# A minibinder against an E2 ubiquitin-conjugating enzyme

The binder covered one face of the first helix of the target, an E2 ubiquitin-conjugating enzyme, together with the loop leading into that helix and a neighbouring acidic loop. This surface mixed hydrophobic side chains with charged and polar ones, and the starting design met it with its first and third helices. All structures and changes in binding described here were computed, and none was measured in the lab.

Target sequence: MSTSNVENLNPNVIRLVTKELLDLQKNPPEGIRVTLNESDVTDIHAVIEGPEETPYEGGSFEVKLILNRNFPQEPPKGFFLTKIFHPNVAQNGEICVNTLKKDWQPNYGIKHILLTIKCLLIVPNPESALNEEAGKLILEQYENYCSRAKLFTEIHARPSLSK

Starting binder sequence: MSKKESYKEIFKELFKAVYEYLKGYKDKELFEEMDKILERFKDSGEEDFPEFVRALFKLLFKAVEKEKKKSK

Co-folded model of the target and the binder:
């Protein structure tokens, strides 16, 4: 038995999200792949490739989006499942809610949130530092921030060749 | 839109969206599974919607996995 949130969302919202997930499966944005969850459409997984010319380059980052009761009035909650050193990502992987809420409109969708997260890897939001150490480094010692983020990427985000 | 009409229309539109997606796979087994899902849920009500969605997603997952095997 699934512990999904499907029962908590309007069926029309489920229909629209499903159609978008199918489109993302066929026409993925560059560097983003969506994984279908066979048991819970409201628990959406994706892989975001670390953008070029960032400390995350070469990494593969699994992210998880959770559609709550307030979706689509509010954006999904987002989590990095792959460990990452980033000012807008908490130690438990949660992506700053205020960052995801910026510019959100109810008629946007899953693609918009995934692109927002990818853009966050390129241009962190200094106003929403959930990771205080990363936030301090990016403002005061940028090269040290990049070195730490790159190290985390090399340790935690490299694609597995055997698994 | 009334909830009753919206609900039946939502079922139909969701099934159609998945059906159209699966046409791209051109796989007779997948269509046979879609027909079974339609028959299983043809007289369902709103309380059956979560199970209907799960059945559709199990089939979508199966289709994606079959395509991965072909690309090897």
């Amino acid at each position: 038995m699934s512990t999904s949130n499907v029962e908590n969302l309007n069926p029309n919202v489920i229909r629209l999200v499903t159609k978008e997930l199918l489109d993302l499966q066929k026409n993925p944005p560059e560097g983003i792949r969506v994984t279908l969850n066979e048991s819970d459409v409201t628990d959406i997984h994706a892989v975001i490739e670390g953008p070029e010319e960032t400390p995350y380059e070469g990494g593969s980052f699994e992210v998880k989006l959770i559609l709550n009761r307030n979706f689509p009035q509010e954006p999904p909650k987002g989590f990095f499942l792959t460990k990452i050193f980033h000012p807008n990502v908490a130690q438990n992987g949660e992506i700053c809610v205020n960052t995801l809420k910026k510019d959100w409109q109810p008629n946007y969708g899953i693609k918009h949130i995934l692109l927002t997260i990818k853009c966050l890897l390129i241009v962190p939001n200094p106003e929403s530092a959930l990771n205080e150490e990363a936030g301090k480094l990016i403002l005061e010692q940028y090269e040290n921030y990049c070195s730490r983020a790159k190290l985390f990427t090399e340790i935690h985000a490299r694609p597995s060749l055997s698994k | 839109m009334s909830k009753k009409e919206s609900y039946k229309e939502i079922f139909k539109e969701l099934f159609k969206a998945v059906y159209e997606y699966l046409k791209g796979y051109k796989d007779k087994e997948l269509f046979e599974e879609m027909d079974k899902i339609l028959e299983r849920f043809k007289d369902s009500g709103e309380e059956d919607f979560p199970e209907f969605v799960r059945a559709l997603f199990k089939l979508l997952f199966k289709a994606v996995e079959k395509e991965k095997k072909k690309s090897k």

Each step mutated the binder and was compared with the best design so far, initially the starting design.

Step 1. Val53 to Glu changed a third-helix residue that rested against target Ile14 and Val41. As a result of this mutation, predicted affinity was lost, and it was dropped. The variant could not be placed reliably on the target, probably because a carboxylate between two hydrophobic side chains gives up water without finding a partner.

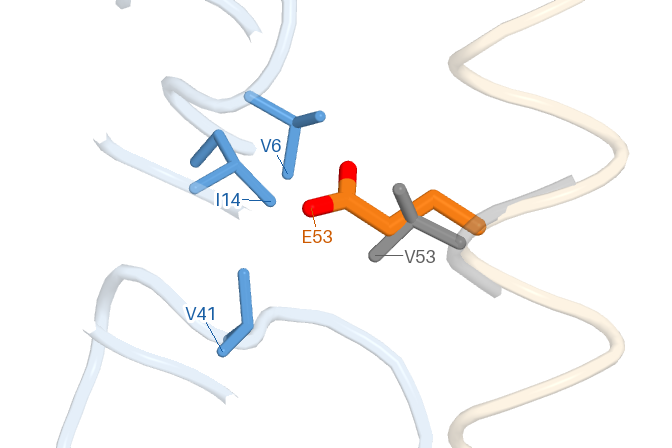
Val53 to Glu, overlaid on the earlier pose near target Val6, Ile14 and Val41, with the old side chain gray, the new one orange and target residues blue. Dashes in these pictures mark polar contacts in a single prediction; the text follows the consensus of the predictions, so the two can differ.

Step 2. Lys58 to Ala shortened a third-helix side chain that only grazed target Glu38. With this mutation, the complex was expected to be about as stable as before, and Lys58 stayed. Alanine also grazed Glu38, while binder Phe57 lost its contact with that residue. The lysine's charge apparently contributed little.

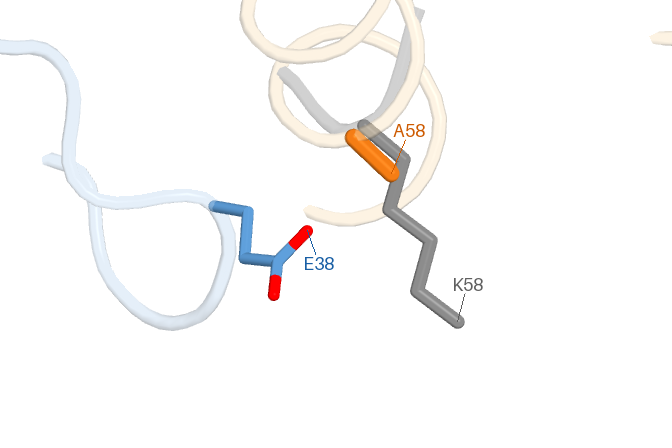
Lys58 to Ala beside target Glu38.

Step 3. Leu14 to Glu came with Pro50 to Thr. In the first helix, Leu14 had lain against target Arg15 and Thr18; in the third, Pro50 had met target Glu7. The predicted effect on binding was a probable impairment, and neither was kept. No dependable pose emerged. Placing a charge where leucine had packed may have been costly even beside an arginine, though the loss of proline could also have mattered.

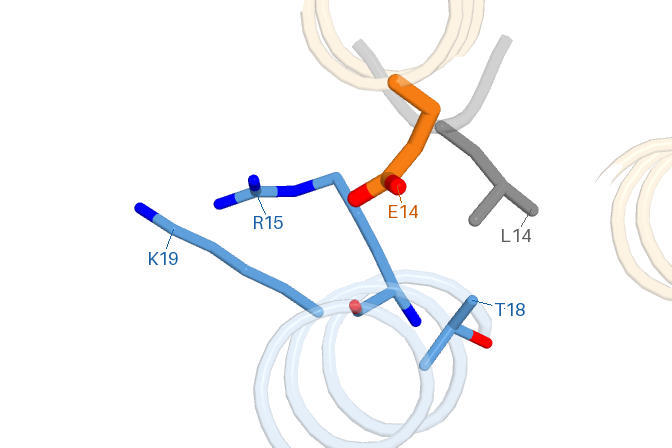
Leu14 to Glu with target Arg15, Thr18 and Lys19.

Step 4. Ile10 to Trp was paired with Lys58 to Arg. The first-helix isoleucine had fitted against target Pro11, Asn12 and Arg15, and the lysine had brushed Glu38. As a result of the pair, computed affinity fell, and both were discarded. The binder's placement became uncertain. Since position 58 had tolerated alanine, crowding by tryptophan seemed the likelier cause, but arginine was not tested alone.

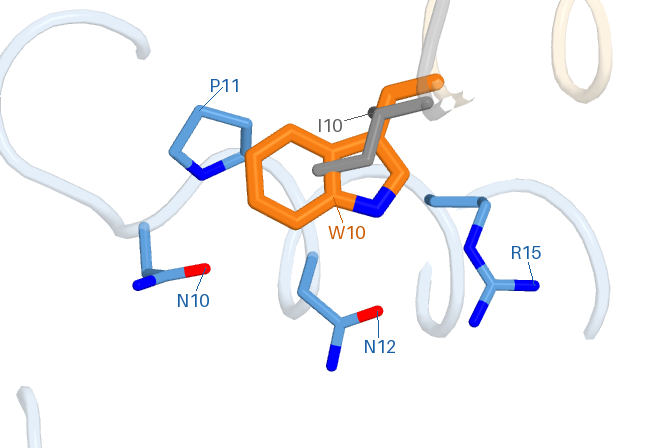
Ile10 to Trp among target Asn10, Pro11, Asn12 and Arg15.

Step 5. Tyr21 to Phe and Phe61 to Tyr removed a hydroxyl from the first helix and added one to the third. Tyr21 had contacted target Leu22 and Gln25, and Phe61 target Glu38. With both mutations, the complex was predicted to be more stable, and this became the best design so far. Phe21 retained its partners and also reached target Lys26, while Tyr61 stayed against Glu38. A less polar ring may have suited Leu22, and a more polar one the acidic loop, but their contributions were not separated.

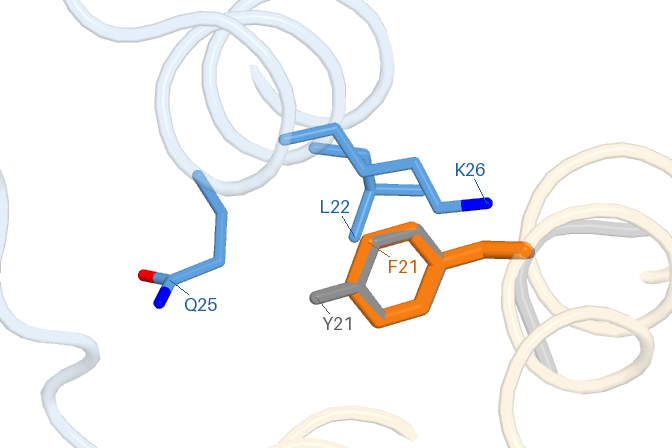
Tyr21 to Phe with target Leu22, Gln25 and Lys26.

Step 6. Tyr25 to Trp enlarged a first-helix residue that had no consistent contact with the target. The computed verdict was a probable impairment, so Tyr25 remained. Tryptophan made no lasting contact either, leaving the result unexplained by the interface.

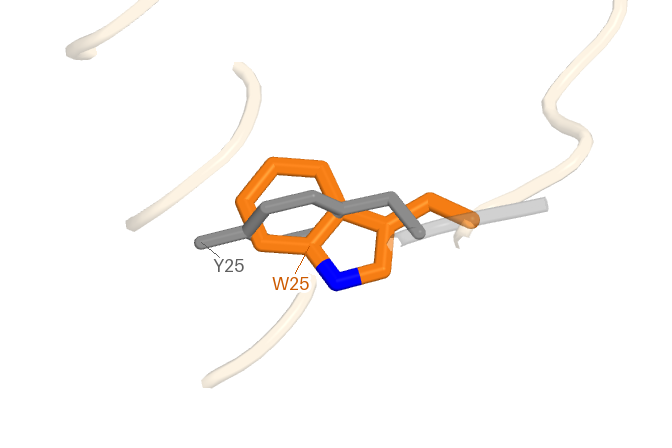
Tyr25 to Trp, with no target residue near enough to be drawn.

Step 7. Ile10 to Tyr, Leu14 to Asp, Glu46 to Val and Pro50 to Trp were made together. Ile10 had touched target Pro11, Asn12 and Arg15, Leu14 had touched Arg15 and Thr18, and Pro50 had touched Val6 and Glu7. Glu46 sat in a binder loop without a regular partner. As a result of these mutations, predicted affinity dropped sharply, and all were rejected. There was no trustworthy pose. A large ring at position 10 and an acid at 14 echoed steps 4 and 3, and either could have disrupted the fit, as could the bulk at 50.

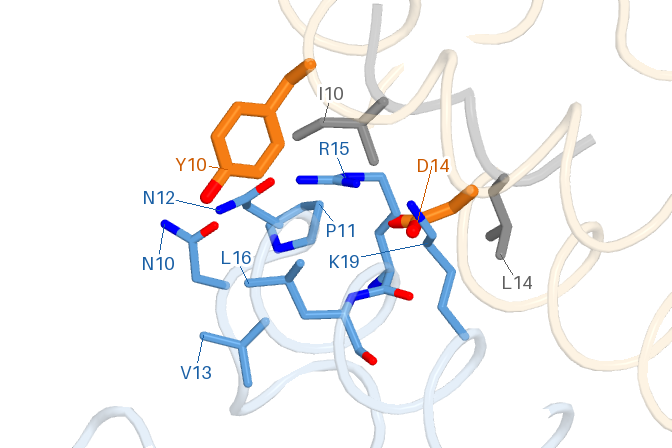
Ile10 to Tyr and Leu14 to Asp, overlaid on the earlier pose near target Pro11, Asn12, Arg15 and Lys19.

Step 8. Leu60 to Ile reshaped a third-helix side chain lying against target Leu22. With this mutation, the modelled complex was about as stable as before, and it was not adopted at this step. Isoleucine preserved the contact, suggesting that either hydrophobic shape would serve.

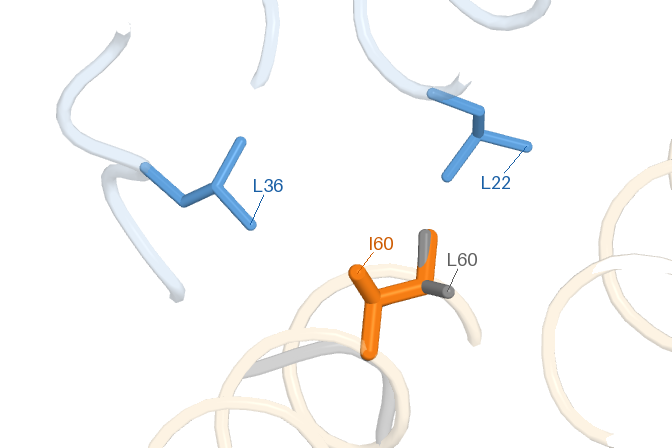
Leu60 to Ile near target Leu22 and Leu36.

Step 9. Ile10 to Val, Glu46 to Gly, Phe57 to Thr and Leu60 to Ile were combined. Ile10 had met target Pro11, Asn12 and Arg15, Glu46 had no steady partner, Phe57 had spanned target Thr18, Leu21, Glu38 and Val41, and Leu60 had met Leu22. The prediction was a probable improvement, and all four entered the best design so far. Val10 kept Pro11 and Arg15, and Thr57 kept Glu38 and Val41. Gly46 remained uninvolved, and binder Phe49 lost target Ile14. Ile60 and binder Tyr61 both gained target Leu36. Smaller side chains may have let the third helix settle closer, although no single mutation could be credited.

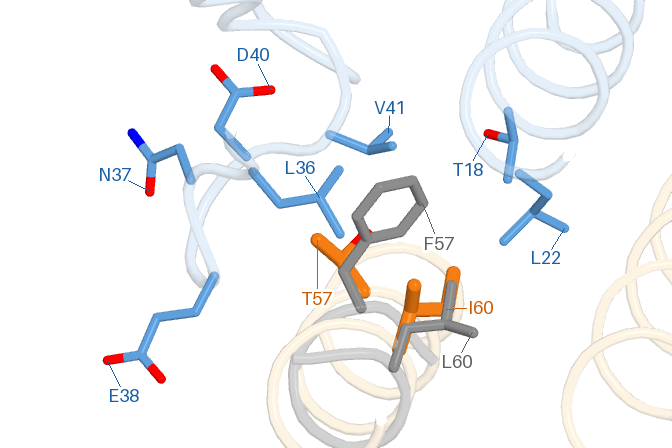
Phe57 to Thr and Leu60 to Ile with target Thr18, Leu22, Leu36, Glu38 and Val41.

Step 10. Phe21 to His accompanied Arg54 to Lys. Phe21 had covered target Leu22, Gln25 and Lys26, and Arg54, in the third helix, had formed a salt bridge with target Glu7. As a result of the pair, much of the predicted affinity was lost, and neither was retained. The variant found no convincing pose. Histidine may have been too polar for Leu22, or lysine a poorer partner for Glu7 than the longer arginine.

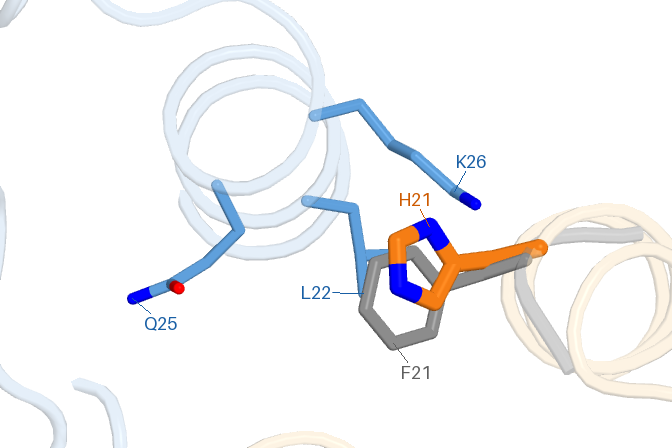
Phe21 to His with target Leu22, Gln25 and Lys26.

Step 11. Val10 to Trp and Phe49 to Leu changed two residues that touched target Pro11, from the first and third helices respectively. Val10 also touched Arg15. With both, the complex was expected to be far less stable, and they were dropped. Its arrangement could not be predicted with confidence. As in step 4, tryptophan may have been too bulky, and removing the ring beside Pro11 may have added to the cost.

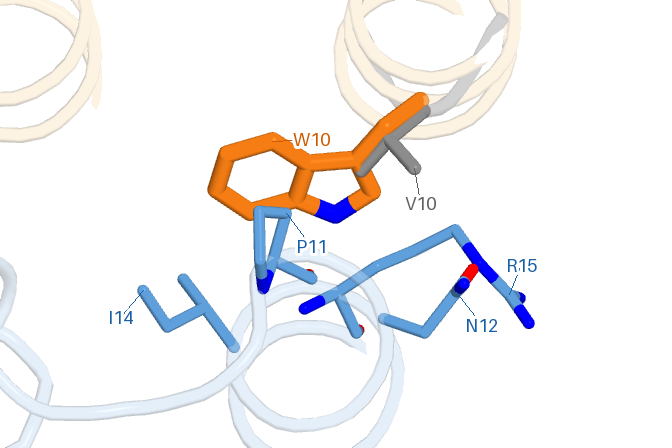
Val10 to Trp, overlaid on the earlier pose near target Pro11, Asn12, Ile14 and Arg15.

Step 12. Ala17 to Asp altered a first-helix residue that by then only skimmed target Leu22. The computed effect was a probable improvement, and Asp17 joined the best design so far. It formed a salt bridge with target Arg15 and lay against Lys19. This mutation was made alone, and the likely explanation was a short acidic side chain complementing two basic neighbours.

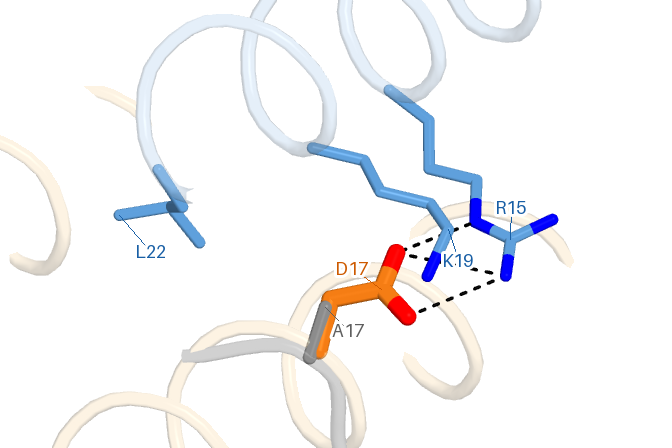
Ala17 to Asp with target Arg15, Lys19 and Leu22.

Step 13. Val18 to Ala, Phe21 to Leu, Phe49 to Leu and Thr57 to Ile were introduced together. Val18, in the first helix, had grazed target Leu22, and Phe21 had contacted Leu22 and Gln25. Phe49 had met Pro11, and Thr57 had met Glu38 and Val41. As a result of these mutations, computed affinity fell steeply, and none survived. No reliable pose was obtained. Every replacement was hydrophobic, so shape probably mattered too, perhaps through the loss of two aromatic rings.

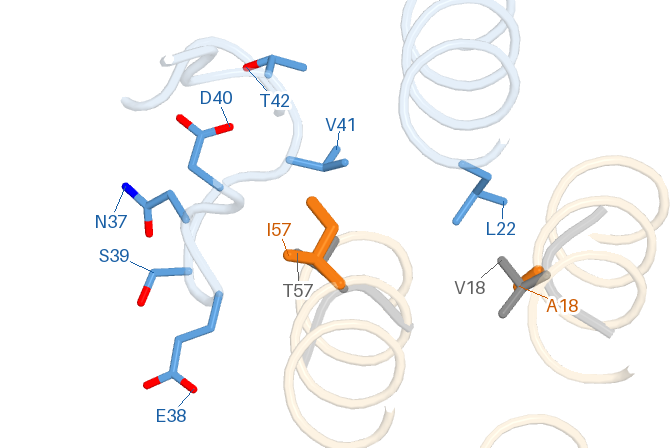
Thr57 to Ile and Val18 to Ala, overlaid on the earlier pose near target Leu22, Glu38 and Val41.

Step 14. Ser6 to Tyr, in the first helix, came with Lys62 to His, in the third. Neither original residue had a stable target contact. With the pair, the complex was predicted to be more stable, and it became the best design so far. Tyr6 hydrogen-bonded to target Asn10 and leaned on Pro11, whereas His62 just brushed Glu38. The contacts pointed to tyrosine extending the interface, though it was not tested separately.

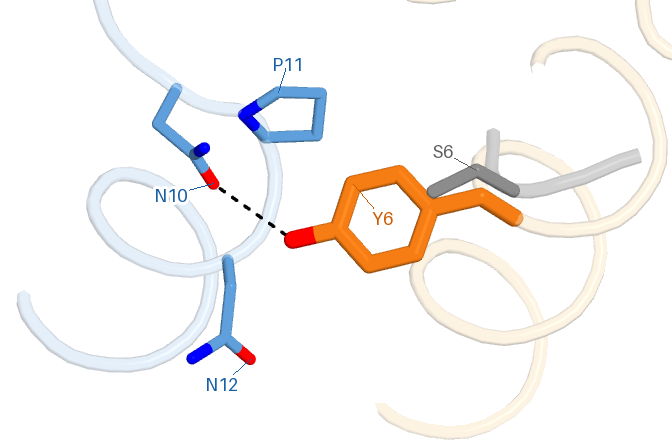
Ser6 to Tyr with target Asn10, Pro11 and Asn12.

Step 15. Glu13 to Lys, Asp17 to Glu, Phe21 to Asp and His62 to Gln were combined. Glu13 and Asp17 had both formed salt bridges with target Arg15, and Asp17 also touched Lys19. Phe21 had rested on Leu22 and Gln25, and His62 had grazed Glu38. The prediction was a probable large impairment, and the set was rejected. The binder had no well-defined placement. Lys13 would have faced a like charge and Asp21 a hydrophobic leucine, so the milder change at 17 could not be judged.

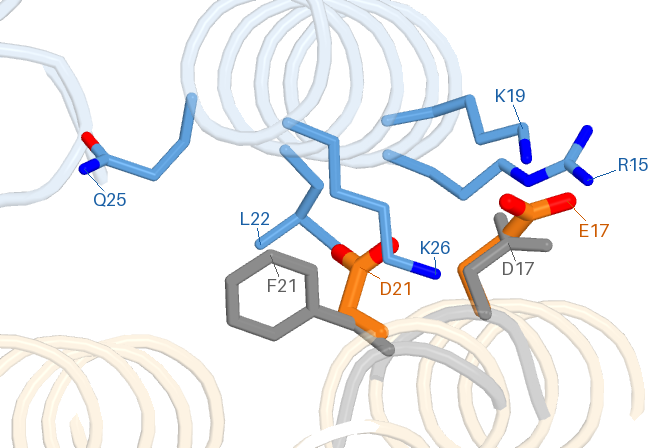
Phe21 to Asp and Asp17 to Glu, overlaid on the earlier pose near target Arg15, Lys19, Leu22, Gln25 and Lys26.

Step 16. Tyr7 to Gln, in the first helix, and Phe49 to Leu replaced two rings that lay against target Pro11. As a result of the pair, predicted affinity declined greatly, and both were discarded. Leu49 still touched Pro11, but Gln7 had no steady contact. Binder Val10 lost target Asn12 and Arg15, while Tyr6 gained a hydrogen bond to the Asn12 backbone. Aromatic faces pack well against proline, and removing them may have shifted this end of the binder.

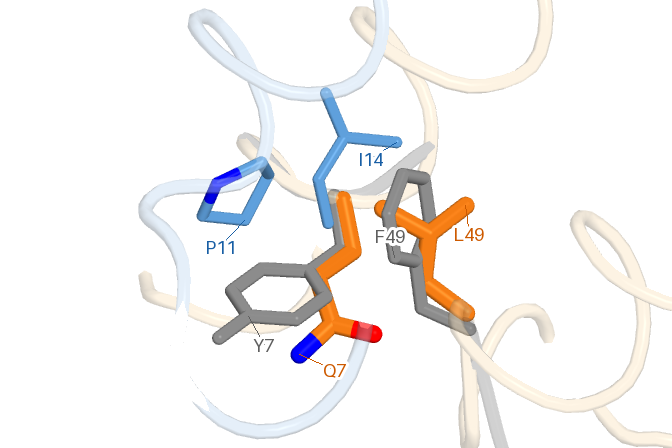
Phe49 to Leu and Tyr7 to Gln near target Pro11 and Ile14.

Step 17. Tyr7 to Asp, Val18 to Thr, His62 to Lys and Lys72 to Gln were made together. Tyr7 had packed against target Pro11. Val18, His62 and the terminal Lys72 had only brushed target Leu22, Glu38 and Lys163, respectively. With these mutations, the complex was expected to be much less stable, and none was kept. No credible pose resulted. Losing the ring at position 7 was a plausible cause shared with step 16, although the polar Thr18 might also have disturbed packing.

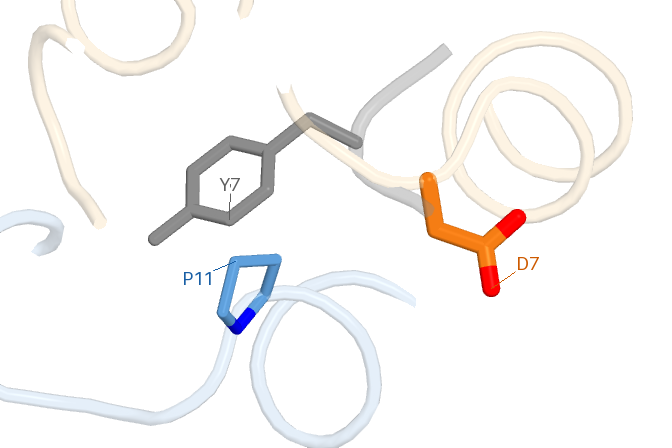
Tyr7 to Asp beside target Pro11.

The overall best design was the one from step 14. It had a confidently modelled interface and was predicted to bind far better than the start. It carried Ser6 to Tyr, Ile10 to Val, Ala17 to Asp, Tyr21 to Phe, Glu46 to Gly, Phe57 to Thr, Leu60 to Ile, Phe61 to Tyr and Lys62 to His.

Final binder sequence: MSKKEYYKEVFKELFKDVYEFLKGYKDKELFEEMDKILERFKDSGGEDFPEFVRALTKLIYHAVEKEKKKSK

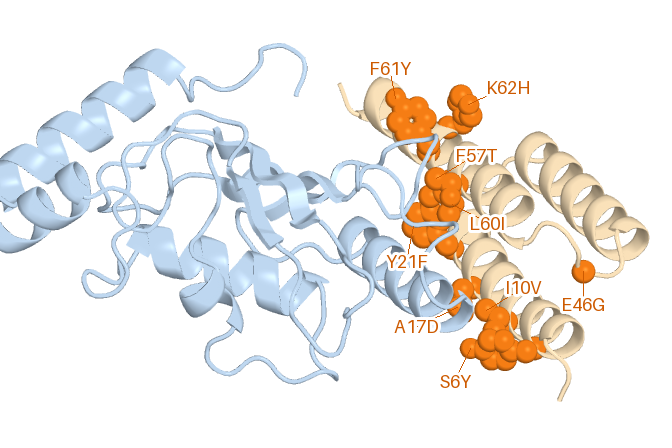
The final complex, with the target pale blue, the binder pale orange and side chains that differ from the start shown as orange spheres.

The predictions favored aromatic rings around target Pro11, supplied by binder Tyr6, Tyr7 and Phe49, with a compact hydrophobic residue at position 10. They favored hydrophobic residues at 14 against target Arg15 and Thr18, at 53 against Ile14, and at 21 and 60 against Leu22, with phenylalanine at 21. Thr57 and Tyr61 lined the target's acidic loop. Complementary charges completed the interface: binder Glu13 and Asp17 paired with target Arg15, and binder Arg54 with target Glu7.

The predictions argued against glutamate at binder position 53 and tryptophan at 25, each tested alone. From combined mutations, and so less certainly, they also disfavored large rings at 10, acids at 14, a positive charge at 13, and removing the rings at 7, 21 or 49.